# A nanobody against a putative anti-sigma-factor antagonist

The surface this nanobody covers is largely helical, with hydrophobic side chains set among serines and basic residues. It belongs to a putative anti-sigma-factor antagonist from Megalodesulfovibrio gigas. Every structure and outcome here is a computed prediction, and no affinity has been measured.

Target sequence: MVTHRLVMTENIVAATVSALRQAAEQAMDSGATRLQLDLARVQDLDSVGLSVLIGISMSLQRAGGALELYNVRDEVFDIIHSMRLDKHFQVHRFPTERDATSS

Starting nanobody: QVQLVESGGGLVQAGGSLRLSCTASGYISSDNIRAWYRQAPGKERELVAAITSRGRTLYADSVKGRFTISRDNTKNTVSLQMDSLKPEDTAVYYCNALSFPDDSPDLEAFWGQGTQVTVSS

The two are predicted to dock like this:
């Protein structure tokens, strides 16, 4: 199991998603079967971005691995959840101030 | 084995309308997403519209206000009403279904053969 981590610096939308697609392809070409995306800076996800995430997830699934999403903000989570994809993307939500201060 | 059969493509003048239809045969889990994708020559396939089993919809920005996705669960059919068509809508349109099997976290994806939509000026 080879894990690769990517930090997203742009939203996952039609205008900006090609960089994610290319980086994911490079990671998988290098043998990654698990891809961890840090979405802390991602505030928006459109239909094109979602289709790219689905495609990456299916490719990793065929290799016996998974796509994992970290620090997913409420706006992005709402889209993923409304499309029933949160079960299939291993989604870890962005911590709130309450989460950060609780014991 | 699920089979998806598209219909309704063809040639239409700009400003016109078409209605695409896609009927699924075989088992798709009750929790599923039906969608239309399109692919123009030399371009990547892109998601046009999606609809969940509960009726939640998602559209590409380029088609919002012009296209409407709908589903008829009793006929296992999804439709795409395409109004105010533009030459840039010319593409092969593919029906897609994403199934969420009860016994697996993995998605199953099914694709139609595609139907050509050509919008002339």
């Amino acid at each position: 199991m080879v894990t690769h981590r990517l930090v997203m610096t742009e939203n996952i939308v039609a205008a900006t998603v090609s960089a994610l697609r290319q980086a994911a392809e490079q990671a998988m070409d290098s043998g990654a079967t698990r891809l961890q995306l840090d979405l802390a800076r991602v505030q928006d996800l459109d239909s094109v971005g979602l289709s790219v995430l689905i495609g990456i997830s299916m490719s990793l699934q065929r290799a016996g691995g998974a796509l994992e999403l970290y620090n997913v903000r409420d706006e992005v989570f709402d889209i993923i959840h409304s499309m029933r994809l949160d079960k299939h993307f291993q989604v870890h939500r962005f911590p709130t101030e309450r989460d950060a201060t609780s014991s | 084995q699920v089979q998806l059969v598209e219909s309704g493509g063809g040639l239409v003048q700009a400003g016109g309308s078409l209605r695409l239809s896609c009927t699924a045969s075989g088992y798709i889990s009750s929790d599923n997403i039906r969608a239309w994708y399109r692919q123009a020559p030399g371009k990547e396939r892109e998601l046009v519209a999606a609809i969940t089993s509960r009726g939640r919809t998602l559209y590409a920005d380029s088609v919002k206000g012009r296209f409407t996705i709908s589903r008829d669960n009793t006929k296992n059919t999804v439709s795409l009403q395409m109004d105010s068509l533009k030459p840039e809508d010319t593409a092969v349109y593919y029906c897609n279904a994403l199934s969420f099997p009860d016994d697996s976290p993995d998605l199953e994806a099914f694709w139609g053969q595609g139907t050509q939509v050509t919008v002339s000026s």

Residues are numbered sequentially along each chain, without an antibody numbering scheme. Every mutation is in the binder. Each mutant is compared with the parent sequence, meaning the best design so far.

## CDR3 and CDR2 around the Ser82 to His88 stretch

What does S104V do in CDR3, where the binder's Ser104 has no steady contact with the target? Predicted binding is reduced, and the starting sequence stays. The mutant cannot be placed on the target with confidence. Contacts do not explain this, though a branched, nonpolar side chain may disturb the loop.

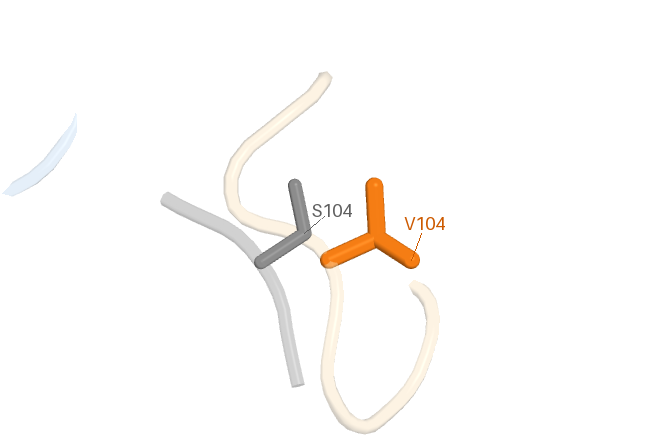
S104V is shown with the old side chain gray and the new one orange, and no target residue, which would be blue, is near enough to draw. Throughout, dashed lines are the polar contacts of just the one model drawn; only those that persist from model to model count as bonds in the text.

The binder's Thr52, in CDR2, rests against the target's Met83, so what follows when T52S removes a methyl group? Predicted binding is improved, and this mutant becomes the parent sequence. Ser52 only grazes target Ser82 and Met83, and binder Leu58 loses its contact with Met83. The contacts offer no clear reason, but a smaller side chain may ease a tight fit.

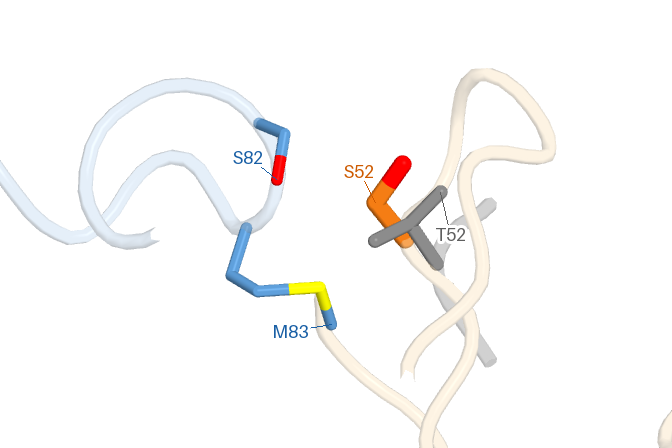
T52S is shown beside target Ser82 and Met83.

How does L58F fare, placing an aromatic ring where CDR2's Leu58 meets the target's Ser47? It greatly reduces predicted binding and is dropped. No reliable arrangement of the complex emerges, perhaps because the rigid ring cannot fit the space that leucine occupies.

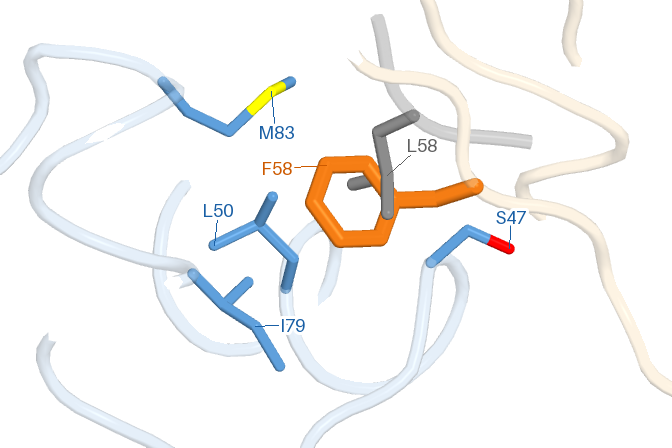
L58F is shown with target Ser47, Leu50, Ile79 and Met83.

In CDR3, Phe100 lies against the target's Arg84, Leu85 and His88. What happens with F100L? Predicted binding is improved, and the mutation is carried forward. Leu100 still touches Arg84 and His88 but no longer Leu85. A smaller hydrophobic side chain may let the loop settle more comfortably.

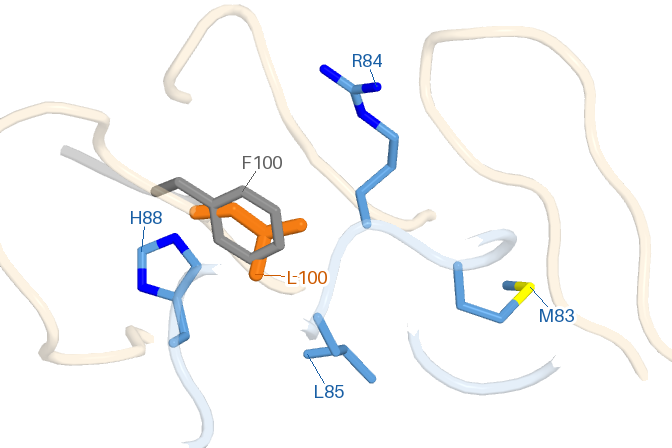
F100L is shown with target Met83, Arg84, Leu85 and His88.

## The hydrophobic center and its rim

What about L98M and L100R together, given that the binder's Leu98 touches target Ile54 and its Leu100 touches target Arg84 and His88? Predicted binding is sharply reduced, so neither is kept. The modelled placement becomes uncertain. A positive charge beside Arg84 is a plausible cause, but this pair alone cannot settle the blame.

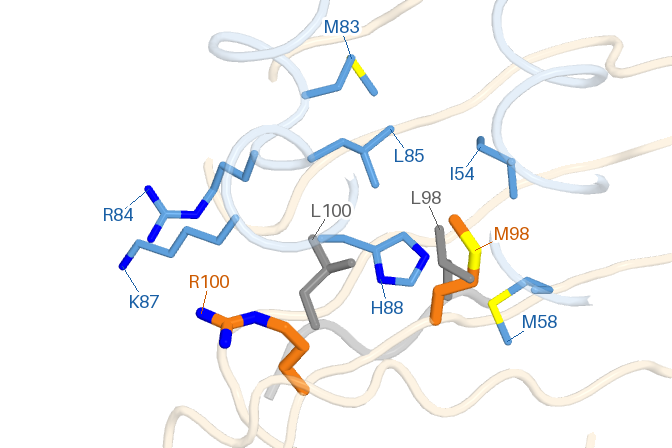
L98M and L100R are shown with target residues including Ile54, Met58, Arg84 and His88.

And what does L98M do by itself, replacing the leucine next to target Ile54? Predicted binding is reduced, though less severely, and the parent sequence stands. Met98 reaches both Ile54 and Met58 of the target, but its flexible chain may fit less snugly. The comparison suggests that Arg100 adds to the damage in the double mutant.

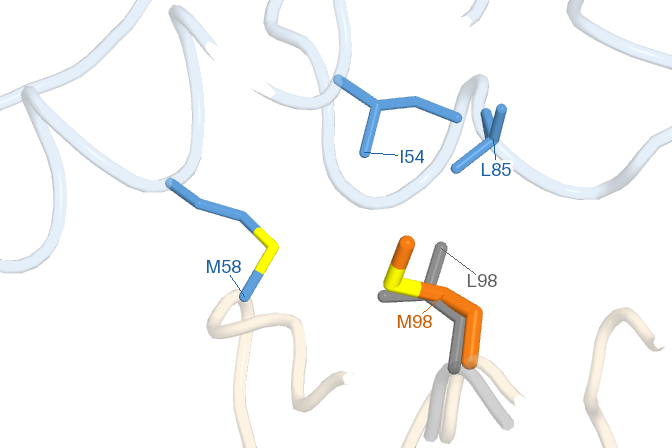
L98M is shown with target Ile54, Met58 and Leu85.

CDR2's Arg56 leans on the target's Ser82. How does R56L change matters? The result is reduced predicted binding, and the arginine stays. Leu56 touches the same serine, so contacts say little. A bulky, wholly nonpolar side chain may be a poor match for this polar rim.

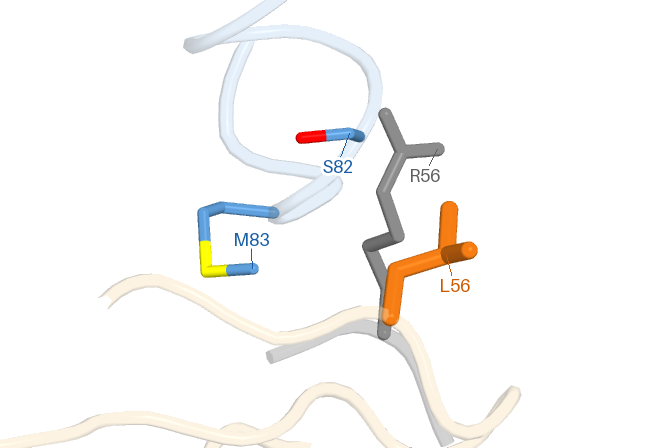
R56L is shown next to target Ser82 and Met83.

What comes of pairing L100M with S104I? In the parent sequence, Leu100 meets target Arg84 and His88, and Ser104 now has a backbone hydrogen bond with His88. Predicted binding is reduced, and both mutations are discarded. Met100 adds contact with target Leu85, while Ile104 loses the hydrogen bond and only brushes His88. That loss may matter, but the two effects cannot be separated.

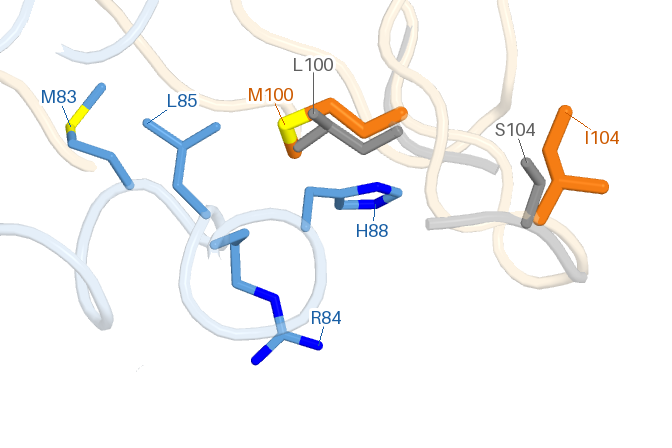
L100M and S104I are shown with target Met83, Arg84, Leu85 and His88.

## The CDR3 tip at Lys87 and His88, and the Met83 patch

The binder's Pro105 makes a backbone hydrogen bond with target His88, so what does P105L bring? Predicted binding is improved, giving a new parent sequence. Leu105 keeps that bond and lies against target Lys87 and Gln90, probably using their nonpolar stems as a surface. Elsewhere, binder Arg56 gains a hydrogen bond to Ser82 and contact with Met83, and binder Leu100 reaches Leu85.

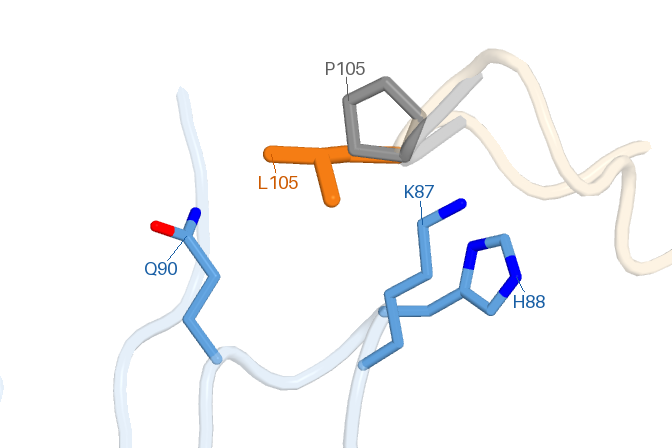
P105L is shown with target Lys87, His88 and Gln90.

In this parent sequence, Ser104 only skims the target's Lys87 and His88. What is the effect of S104G? Predicted binding is reduced, so serine is retained. Gly104 makes no lasting contact, and although binder Ala60 gains a backbone hydrogen bond to target Ser47, the loop suffers. Asp102 loses its backbone bond to target Lys87, and Leu105 loses both its Lys87 contact and its His88 bond. Taken with the valine and isoleucine mutants, this suggests that serine helps shape the loop.

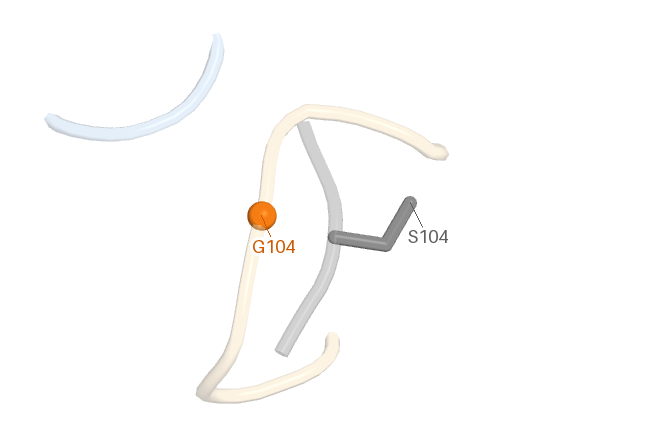
S104G is shown with no target residue close enough to draw.

With binder Leu100 now touching target Arg84, Leu85 and His88, how does the reversal L100F turn out? Predicted binding is greatly reduced, and leucine remains. Phe100 touches the same residues, but binder Asp102 loses its backbone bond to Lys87, and Leu105 parts from Lys87 and Gln90. The ring appears to displace the loop tip, which fits the earlier preference for leucine.

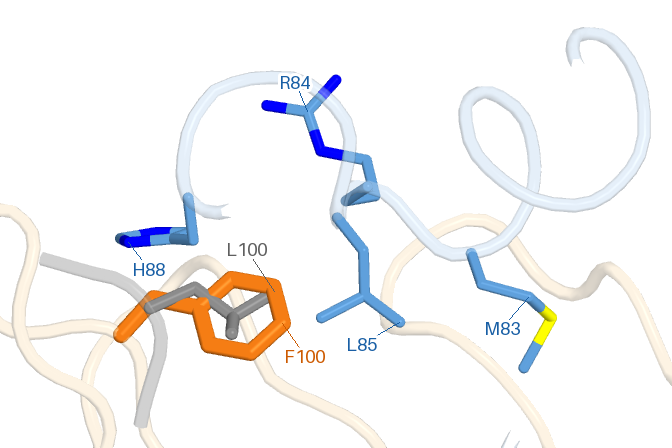
L100F is shown with target Met83, Arg84, Leu85 and His88.

CDR2's Ala50 is only just in reach of target Met83. What does A50P make of that? Predicted binding is essentially unchanged, and the mutation is not adopted. Pro50 sits more fully against Met83, while binder Arg54 loses contact with target Arg84 and binder Leu58 with target Leu50. The gain and the losses may cancel.

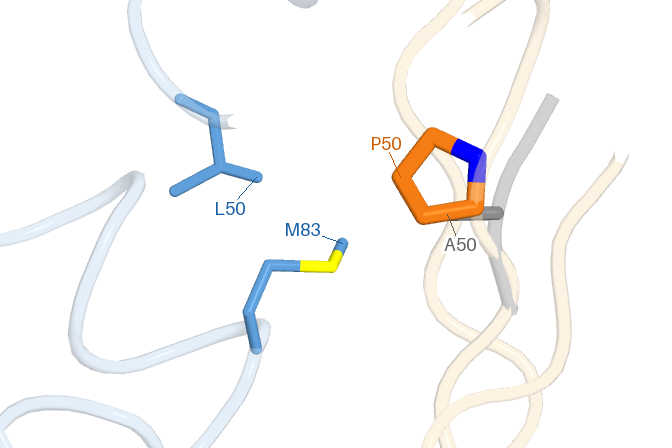
A50P is shown with target Leu50 and Met83.

What if L105D puts a negative charge where the binder's leucine touches target Lys87 and Gln90 and bonds through the backbone to His88? This reduces predicted binding, leaving the parent sequence in place. Asp105 keeps only the His88 bond, and the contacts that binder Arg56 and Leu100 gained with P105L disappear. Binder Asp102 forms a salt bridge with Lys87, but that apparently cannot replace the lost packing.

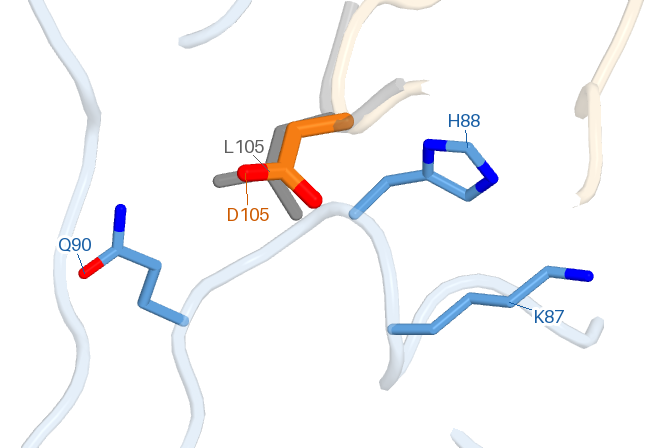
L105D is shown with target Lys87, His88 and Gln90.

The binder's Pro101 rests on target His88. How does P101N compare? Predicted binding is reduced, and proline is kept. Asn101 makes a backbone hydrogen bond with His88, yet binder Asp102 loses its bond to Lys87, and binder Arg56 loses its Ser82 hydrogen bond and Met83 contact. Proline's rigidity may help hold the loop in position.

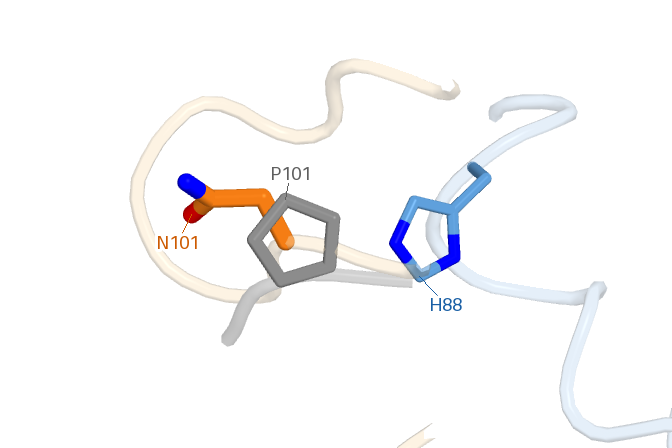
P101N is shown beside target His88.

What happens when L105S swaps the leucine at target Lys87, His88 and Gln90 for a small polar residue? Predicted binding is reduced by a wide margin, and the mutant is set aside. Ser105 retains only a faint contact with His88, without the backbone bond. Like aspartate, serine lacks the nonpolar surface that this position seems to need.

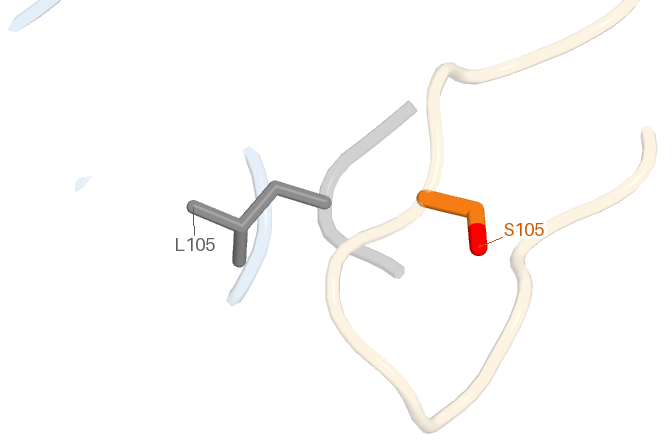
L105S is shown with the old binder laid onto the new pose and no target residue near enough to draw.

## The flanks at Ser82 and Met58

What do R56G and A109Q do together? The binder's Arg56 has a salt bridge to target Asp78, a hydrogen bond to Ser82 and contact with Ser82 and Met83, while CDR3's Ala109 touches target Met58. Predicted binding is improved, and both mutations are kept. Gly56 hardly reaches Ser82 and Met83, and Gln109 stays against Met58. Binder Leu58 gains contact with target Ile79 and Met83, although Leu100 loses its His88 contact and Leu105 its His88 bond. Glycine may give CDR2 room that leucine does not, or glutamine may cover Met58 better. Neither mutation is tested alone, so the credit cannot be assigned.

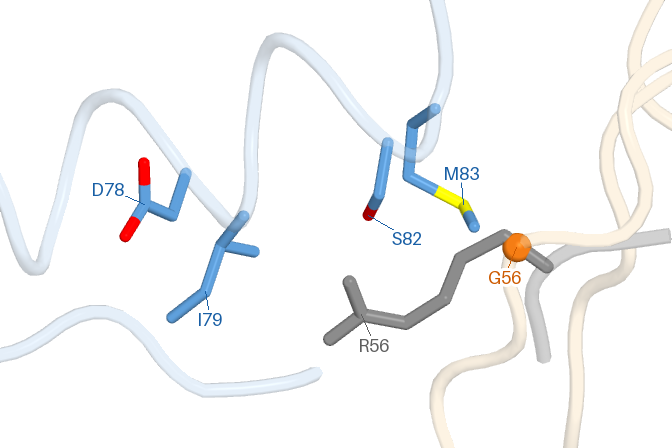
R56G is shown with target Asp78, Ile79, Ser82 and Met83.

## The whole interface

This last mutant is the best overall, carrying T52S, R56G, F100L, P105L and A109Q. Its predicted binding is greatly improved over the start, and its interface is modelled with confidence.

Final nanobody: QVQLVESGGGLVQAGGSLRLSCTASGYISSDNIRAWYRQAPGKERELVAAISSRGGTLYADSVKGRFTISRDNTKNTVSLQMDSLKPEDTAVYYCNALSLPDDSLDLEQFWGQGTQVTVSS

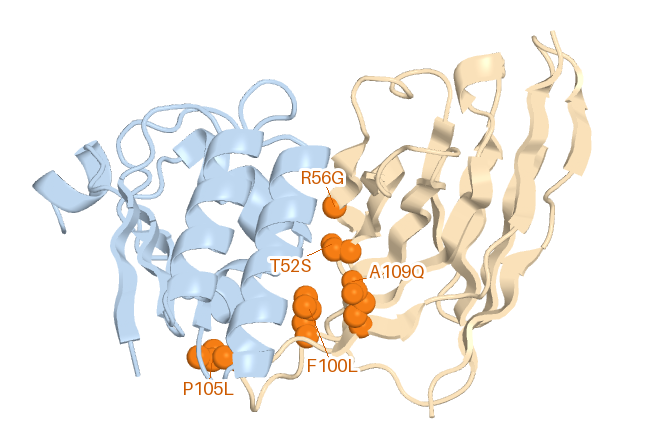
The final complex is shown with the target pale blue, the binder pale orange and the side chains that differ from the start as orange spheres.

The predictions favor moderately sized aliphatic side chains over the target's hydrophobic center. Binder Leu58 covers target Leu50, Ile79 and Met83, Leu98 meets Ile54, and Leu100 meets Arg84 and Leu85. The binder's Ile33 and Leu107, never varied here, add coverage of Met83, Leu85 and Met58.

At the target's Lys87, His88 and Gln90, they favor a CDR3 that offers backbone hydrogen bonds from Pro101, Asp102 and Ser104, with Leu105 supplying nonpolar surface. Near target Ser82, they favor a small serine at binder position 52, which bonds to the target backbone in the final model. Glycine at 56 and glutamine at 109 are supported only as a pair.

The predictions argue against phenylalanine at binder positions 58 and 100, methionine at 98, leucine at 56 and probably arginine at 100. They also disfavor aspartate or serine at 105 and the replacements tried for Pro101 and Ser104. On this target, an extra contact seems worth little if it unsettles the surrounding loop.